Designing a minibinder against a bacterial Roadblock/LC7 domain-containing protein

The target was a bacterial Roadblock/LC7 domain-containing protein, with this sequence: MTGTDLFSQYLPQIKGVDGFLVLRNDGHILAQNIEQAEKLASLSALSGINAQSIQKTMGFMPFRHLVFAREHNRSLIVFTLDKFYVGILAKTGFNLSDIIDNVYKFLFKIKIKKISDHSPKEEE

The starting minibinder had this sequence: NELRRLFRDLFRLFPDEDDADEWEVESSYDPEAGTLTVTYRKDGNTTTLVAQQKDGGLYIREKR

The two are predicted to dock like this:
């Protein structure tokens, strides 16, 4: 019921996370801790939309996150869920794969906690 | 800053239909390298993005 509160509690705890935002797929900000979140929210939502279009047009394998990697600046990682986008602003100097893995572990825990119906899907 | 500029340019390439015909978009896929390159052009301005899949994600960077 307070799923957005869980994001606010756990995402900032991940080592290397400088900020986060959670968007509904229509662009509404559900949770965030970033100054000037409107700009990052727009970037995260449009990144998710463009990536989905590119994936379908080019026939890429499905993917659940995008990484906008910058050499001398913070990276933006956008996770595309069925009904949400989760944006992560990653500190420089941290391993992005570790951050991504920790975010997925958290997302998986939320998915399990919300399984109240019988017979959920077991894989990915 | 550079991230904002990149996304601002990307937003311009997918505007309302009124502006869509003013942009030239080229893409190429290199199956050996596994990379998609997308180039957006308007009035002498060029933006190139390189996208590569790995580890279940899409990694996107601006080509210099």
């Amino acid at each position: 019921m307070t799923g957005t509160d869980l994001f606010s509690q756990y995402l900032p705890q991940i080592k290397g996370v400088d900020g986060f935002l959670v968007l509904r797929n229509d662009g509404h900000i559900l949770a965030q801790n970033i100054e000037q979140a409107e700009k990052l929210a727009s970037l995260s939502a449009l990144s998710g939309i463009n990536a989905q279009s590119i994936q379908k047009t080019m026939g890429f394998m499905p993917f659940r996150h995008l990484v906008f990697a910058r050499e001398h600046n913070r990276s933006l990682i956008v996770f595309t869920l069925d009904k949400f986008y989760v944006g992560i602003l990653a500190k420089t100097g941290f391993n992005l794969s570790d951050i991504i893995d920790n975010v997925y572990k958290f997302l998986f825990k939320i998915k399990i906690k919300k399984i109240s119906d019988h017979s959920p899907k077991e894989e990915e | 800053n550079e991230l904002r500029r990149l996304f601002r340019d990307l937003f311009r390439l997918f505007p309302d239909e009124d502006d869509a015909d003013e942009w030239e978009v080229e893409s190429s896929y290199d199956p050996e390298a596994g990379t998609l390159t997308v180039t957006y052009r308007k009035d002498g301005n060029t933006t190139t993005l390189v996208a590569q899949q790995k580890d279940g994600g899409l990694y996107i960077r601006e080509k210099r």

Every structure and effect described here was predicted by computation, and none was measured.

The first design, L3M/D55R, was predicted to be neutral. The starting binder had no reliable placement on the target. In the variant, M3 in the binder's helix rested against target T57 and M58, while R55, in a loop, only grazed the surface. The starting sequence remained the baseline.

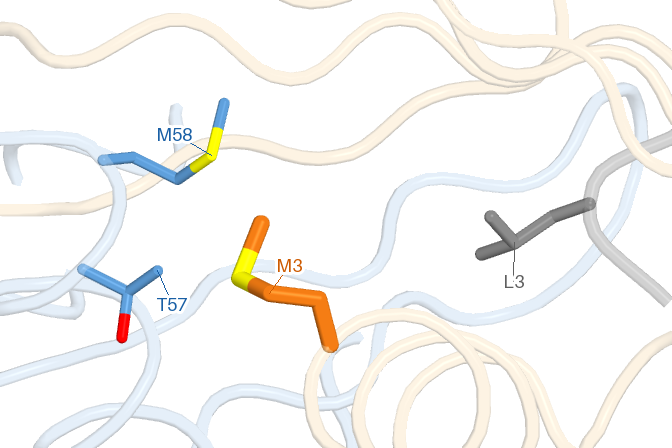
L3M near target T57 and M58, with the old binder overlaid on the new pose, the old side chain gray, the new one orange and target residues blue. Each close-up shows one of several predicted models, with close polar atoms joined by dashes; a bond that most other predictions lack is treated as absent in the text.

G56T/L58F underperformed in silico. It replaced a flexible loop glycine and enlarged a side chain in the binder's fourth strand. Neither it nor the baseline could be placed reliably, so contacts offered no explanation.

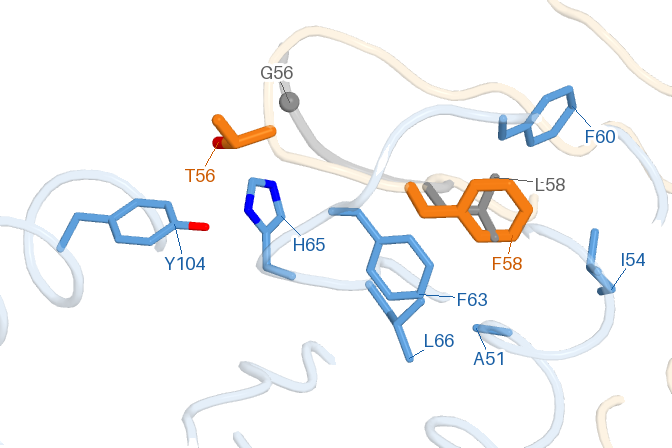
L58F and G56T with target I54, F60, F63, H65 and L66.

With L6I/Y59W, computed binding went up, and a defined complex emerged. I6 in the helix met target N50 and I54, while W59 in the fourth strand lay against target V67, L96 and I100. Tryptophan's broad ring plausibly suited that hydrophobic patch, though neither change was tested alone. This became the baseline.

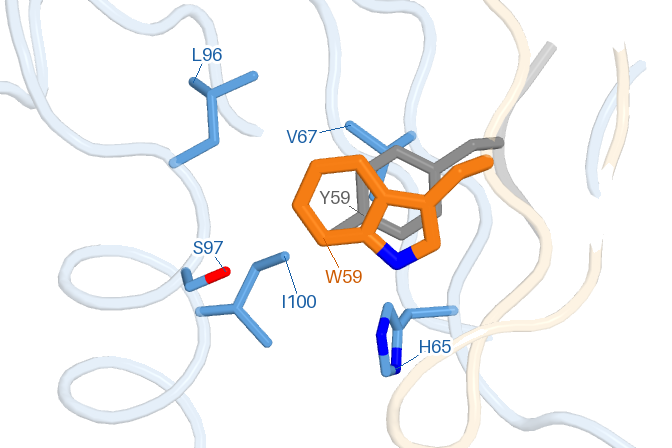
Y59W with target V67, L96 and I100.

E2R/I60V made no appreciable difference in silico. Either residue at binder position 2 only brushed target S53. In the fourth strand, valine kept isoleucine's backbone hydrogen bonds to target V67 and A69 and its contact with F68, suggesting that a slightly smaller hydrophobic side chain sufficed. The baseline stood.

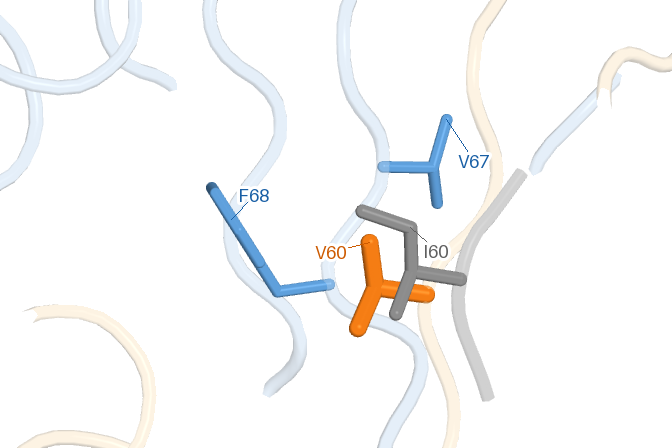
I60V with target V67 and F68.

R5F/G56E was also predicted to be neutral and was not kept. F5 found no lasting partner. E56 preserved the loop's backbone hydrogen bond with target R64 and added a salt bridge to it. However, the binder shifted, and its helix lost contacts with target I54 and R70, perhaps cancelling the gain.

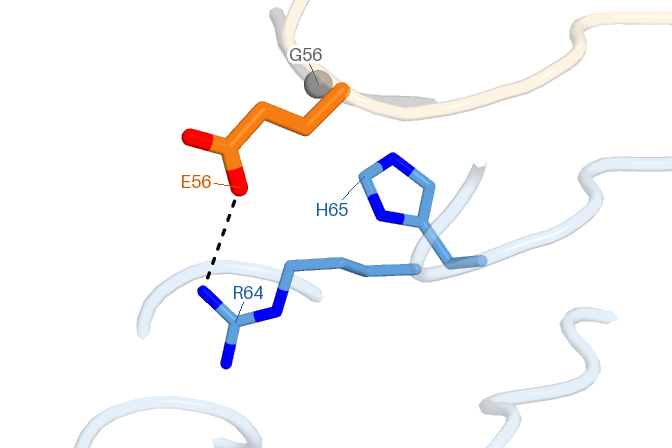
G56E with target R64 and H65.

D9Q/L13Q/Y29L outperformed the baseline in silico and replaced it. In the helix, Q9 settled against target L46, which aspartate had hardly reached, and Q13 traded leucine's contacts with target F68 and R70 for S42 and L46, keeping L43. In the first strand, L29 met target M58 where tyrosine had met F60. Removing a charge beside hydrophobic L46 may have helped, but the changes shared the credit.

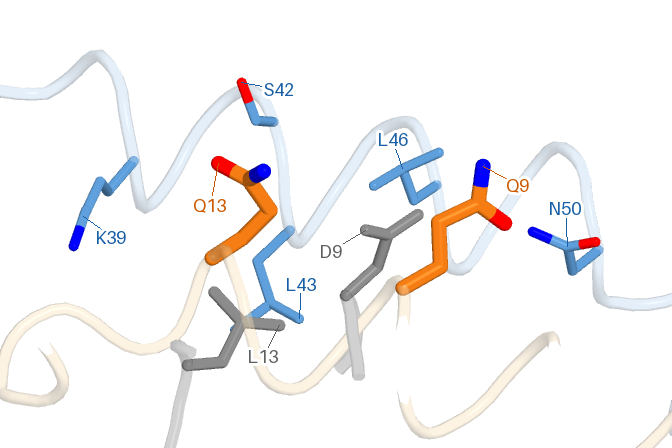
L13Q and D9Q with target S42, L43 and L46, the old binder overlaid on the new pose.

Q53N, a single change in the third strand, was predicted to be deleterious. Asparagine still touched target F60 and hydrogen-bonded to the backbone of M61, but no longer nestled against M61. The shorter side chain apparently covered too little of this target loop, despite new backbone bonds from binder G56. It was dropped.

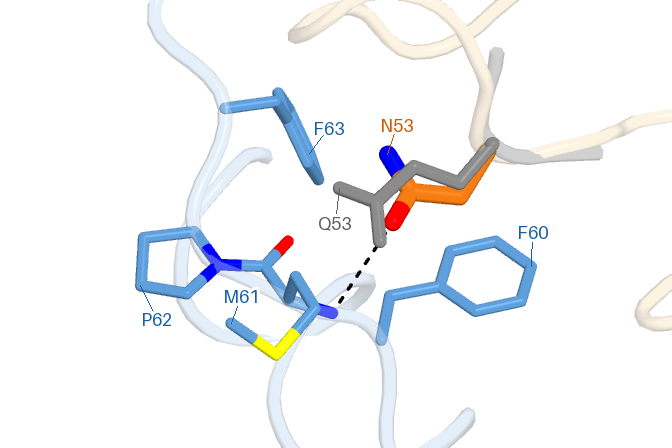
Q53N with target F60, M61 and F63.

Computed binding also went down with P15L/Q53L/I60Y, which was discarded. L15 lost proline's contact with target L40. L53 touched target F60 and F63 but, lacking a polar tip, could not hydrogen-bond to M61. Y60 kept isoleucine's partners, yet the helix lost contacts with target L43, L46 and I54, possibly because the larger ring displaced it.

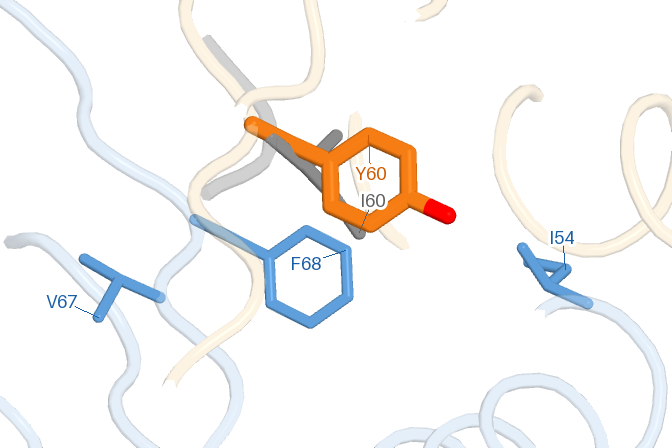
I60Y with target I54, V67 and F68.

F7W/G56A/L58Q underperformed badly in silico and was set aside, with no dependable complex remaining. In the baseline, F7 had touched target I54, and L58 had sat among target I54, F60, F63 and L66. A polar glutamine in that oily pocket was a likely cause, although the bulkier W7 or the less flexible A56 could have contributed.

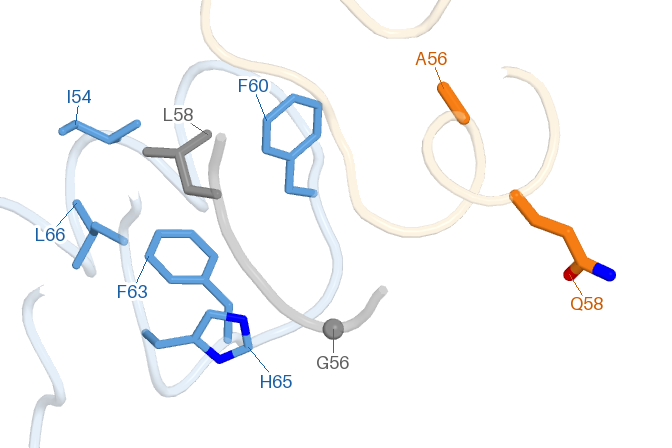
L58Q and G56A overlaid on the earlier pose, with target I54, F60, F63 and L66.

L3E/D16G/R61I was predicted to be deleterious, leaving the baseline in place. Glutamate gave up L3's contacts with target I54, T57 and M58, a largely nonpolar surface ill suited to a charge. Glycine removed the salt bridge from loop residue D16 to target R70. Binder position 61 stayed marginal, so the other losses seemed the likelier causes.

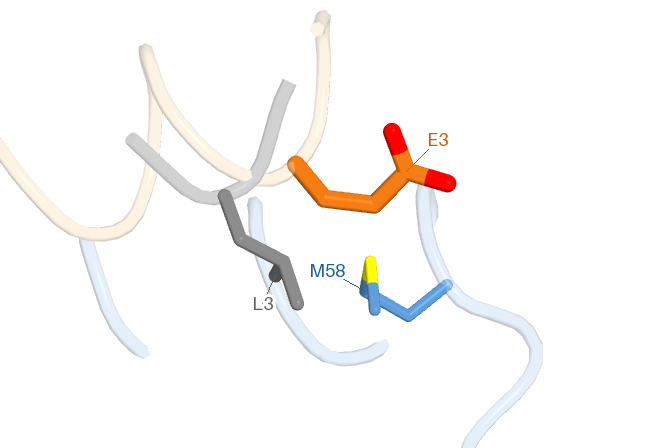
L3E near target M58, the old binder overlaid on the new pose.

For E2L/F14Q/L58I, computed binding fell, and the changes were not kept. L2 gained target L46, N50 and I54, but Q14 lost the phenylalanine's hydrophobic contacts with target L43 and F68. I58 kept the strand's backbone bonds while losing target I54. The binder shifted, and the new contacts apparently did not compensate.

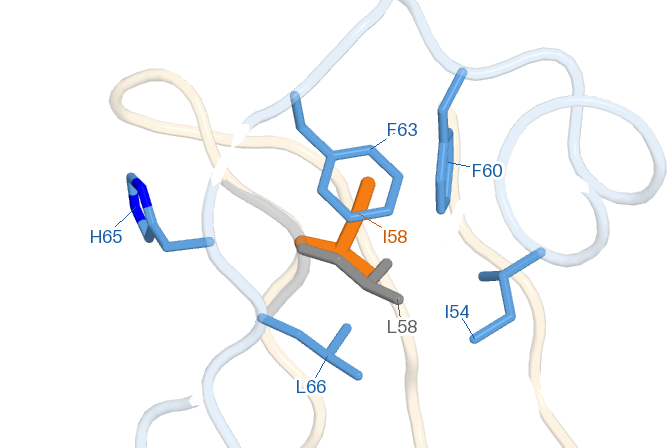
L58I with target I54, F60, F63 and L66.

E17I/L58W/E62D was predicted to be strongly deleterious and was rejected. E17 had hydrogen-bonded through the backbone to target K39, and E62 had formed a salt bridge with target R70, but the variant had no reliable placement at all. Tryptophan may have overfilled the pocket around binder position 58, though its effect was not isolated.

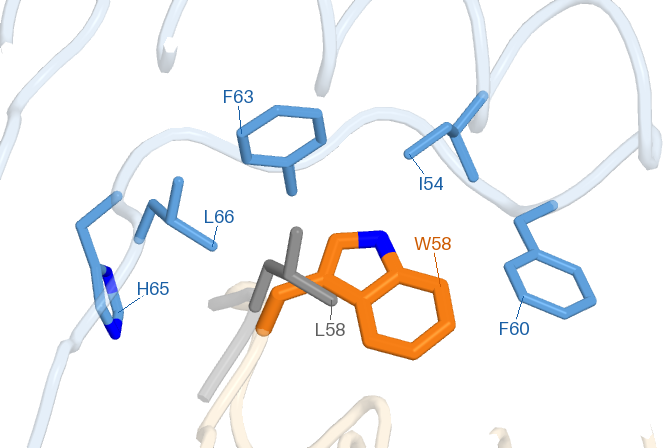
L58W with target I54, F60, F63 and L66.

E2R/L10I/P15F outperformed in silico and became the baseline. R2 now hydrogen-bonded to target S53. I10 kept leucine's contacts with target L43 and L46 and added F68, while F15 lay against target R70 where proline had touched L40. Since E2R had earlier been part of a neutral design, the wider coverage from I10 and F15 was a plausible explanation.

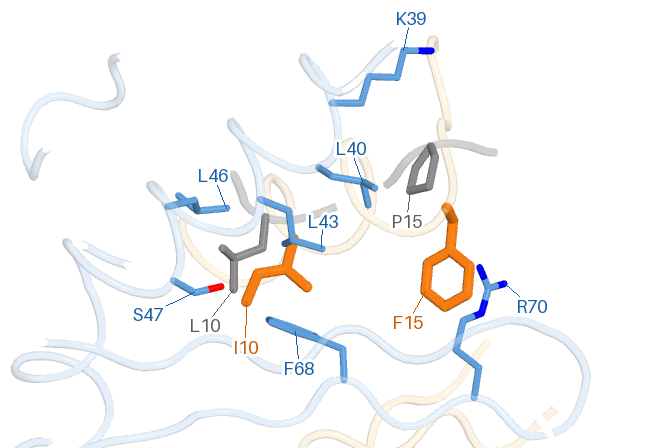
L10I and P15F with target L40, L43, L46, F68 and R70.

Q13L/G34Q was predicted to be beneficial and was carried forward. The restored leucine touched target S42 and L43, as glutamine had, but offered a more hydrophobic surface. In the second strand, Q34 reached target F60, which glycine had scarcely met. Together they apparently outweighed the loss of binder E62's bonds to target A69 and R70.

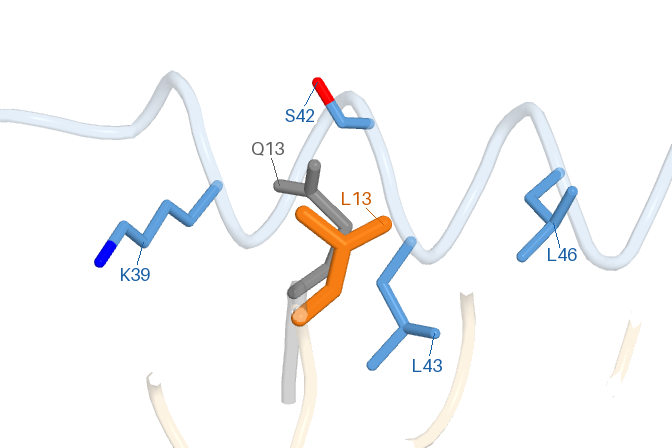
Q13L with target K39, S42, L43 and L46.

Q53R alone raised computed binding and gave a new baseline. Arginine kept the contacts with target F60 and M61, added F63, and hydrogen-bonded to the backbone of P62, while binder Q34 took over the bond to M61. Considering the asparagine and leucine variants too, this site seemed to favor a long side chain with a polar tip.

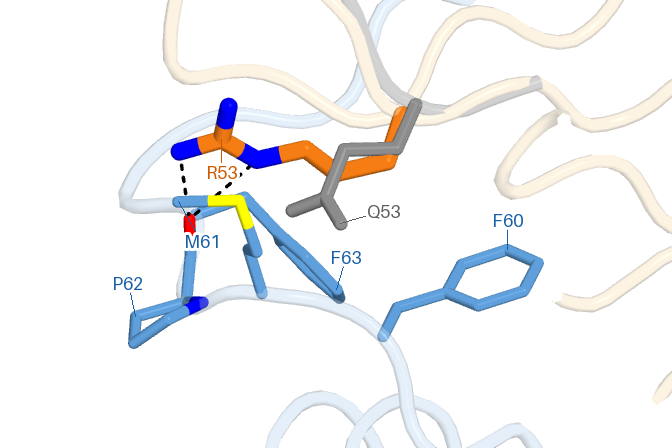
Q53R with target F60, M61, P62 and F63.

With R2Q/G56A/I60T, computed binding dropped sharply, and no trustworthy complex remained. R2 had been peripheral, but G56 had made backbone bonds to target R64 and H65, and I60 had paired with the target strand beside F68. Alanine may have strained the loop, or threonine may have been too polar for F68. The baseline was retained.

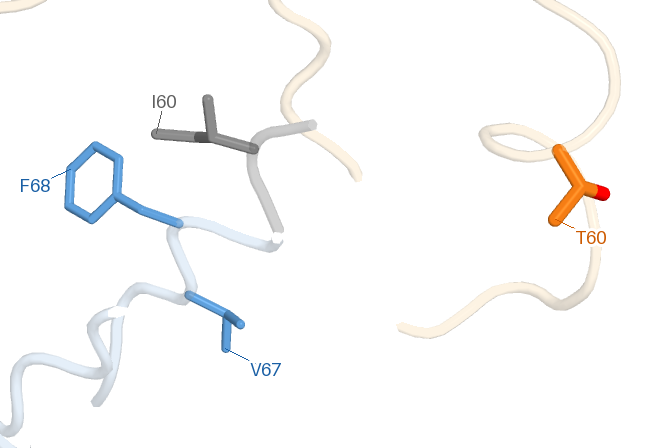
I60T overlaid on the earlier pose, with target V67 and F68.

The best design was therefore the one completed by Q53R, which far outperformed the start in silico and had a confidently predicted interface. It carried E2R/L6I/D9Q/L10I/P15F/Y29L/G34Q/Q53R/Y59W.

Its sequence was: NRLRRIFRQIFRLFFDEDDADEWEVESSLDPEAQTLTVTYRKDGNTTTLVAQRKDGGLWIREKR

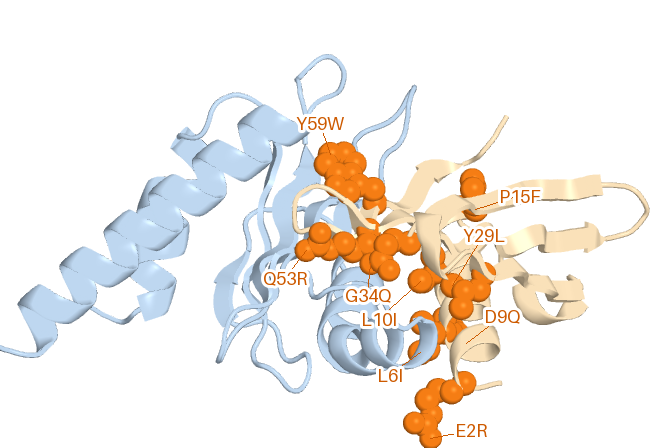
The final complex, with the target pale blue, the binder pale orange and side chains that differ from the start as orange spheres.

Overall, the predictions favored a binder whose residues 56 to 60 paired backbone to backbone with the target's edge, from R64 to A69. Along that strand, they favored leucine at 58 against target F60, F63 and L66, tryptophan at 59 over V67, L96 and I100, and isoleucine or valine at 60 beside F68. On the binder's helix, they favored hydrophobic residues at 3, 6, 10, 13 and 14, with uncharged Q9 next to target L46. Binder L29, Q34 and R53 covered target M58 to F63, with the long, polar-tipped side chains bonding to its backbone, and D16 paired with target K39.

The predictions argued against shortening binder residue 53. More tentatively, since these changes came in groups, they disfavored replacing L58, alanine or threonine at 56, tyrosine or threonine at 60, and charged or polar side chains at 3 and 14.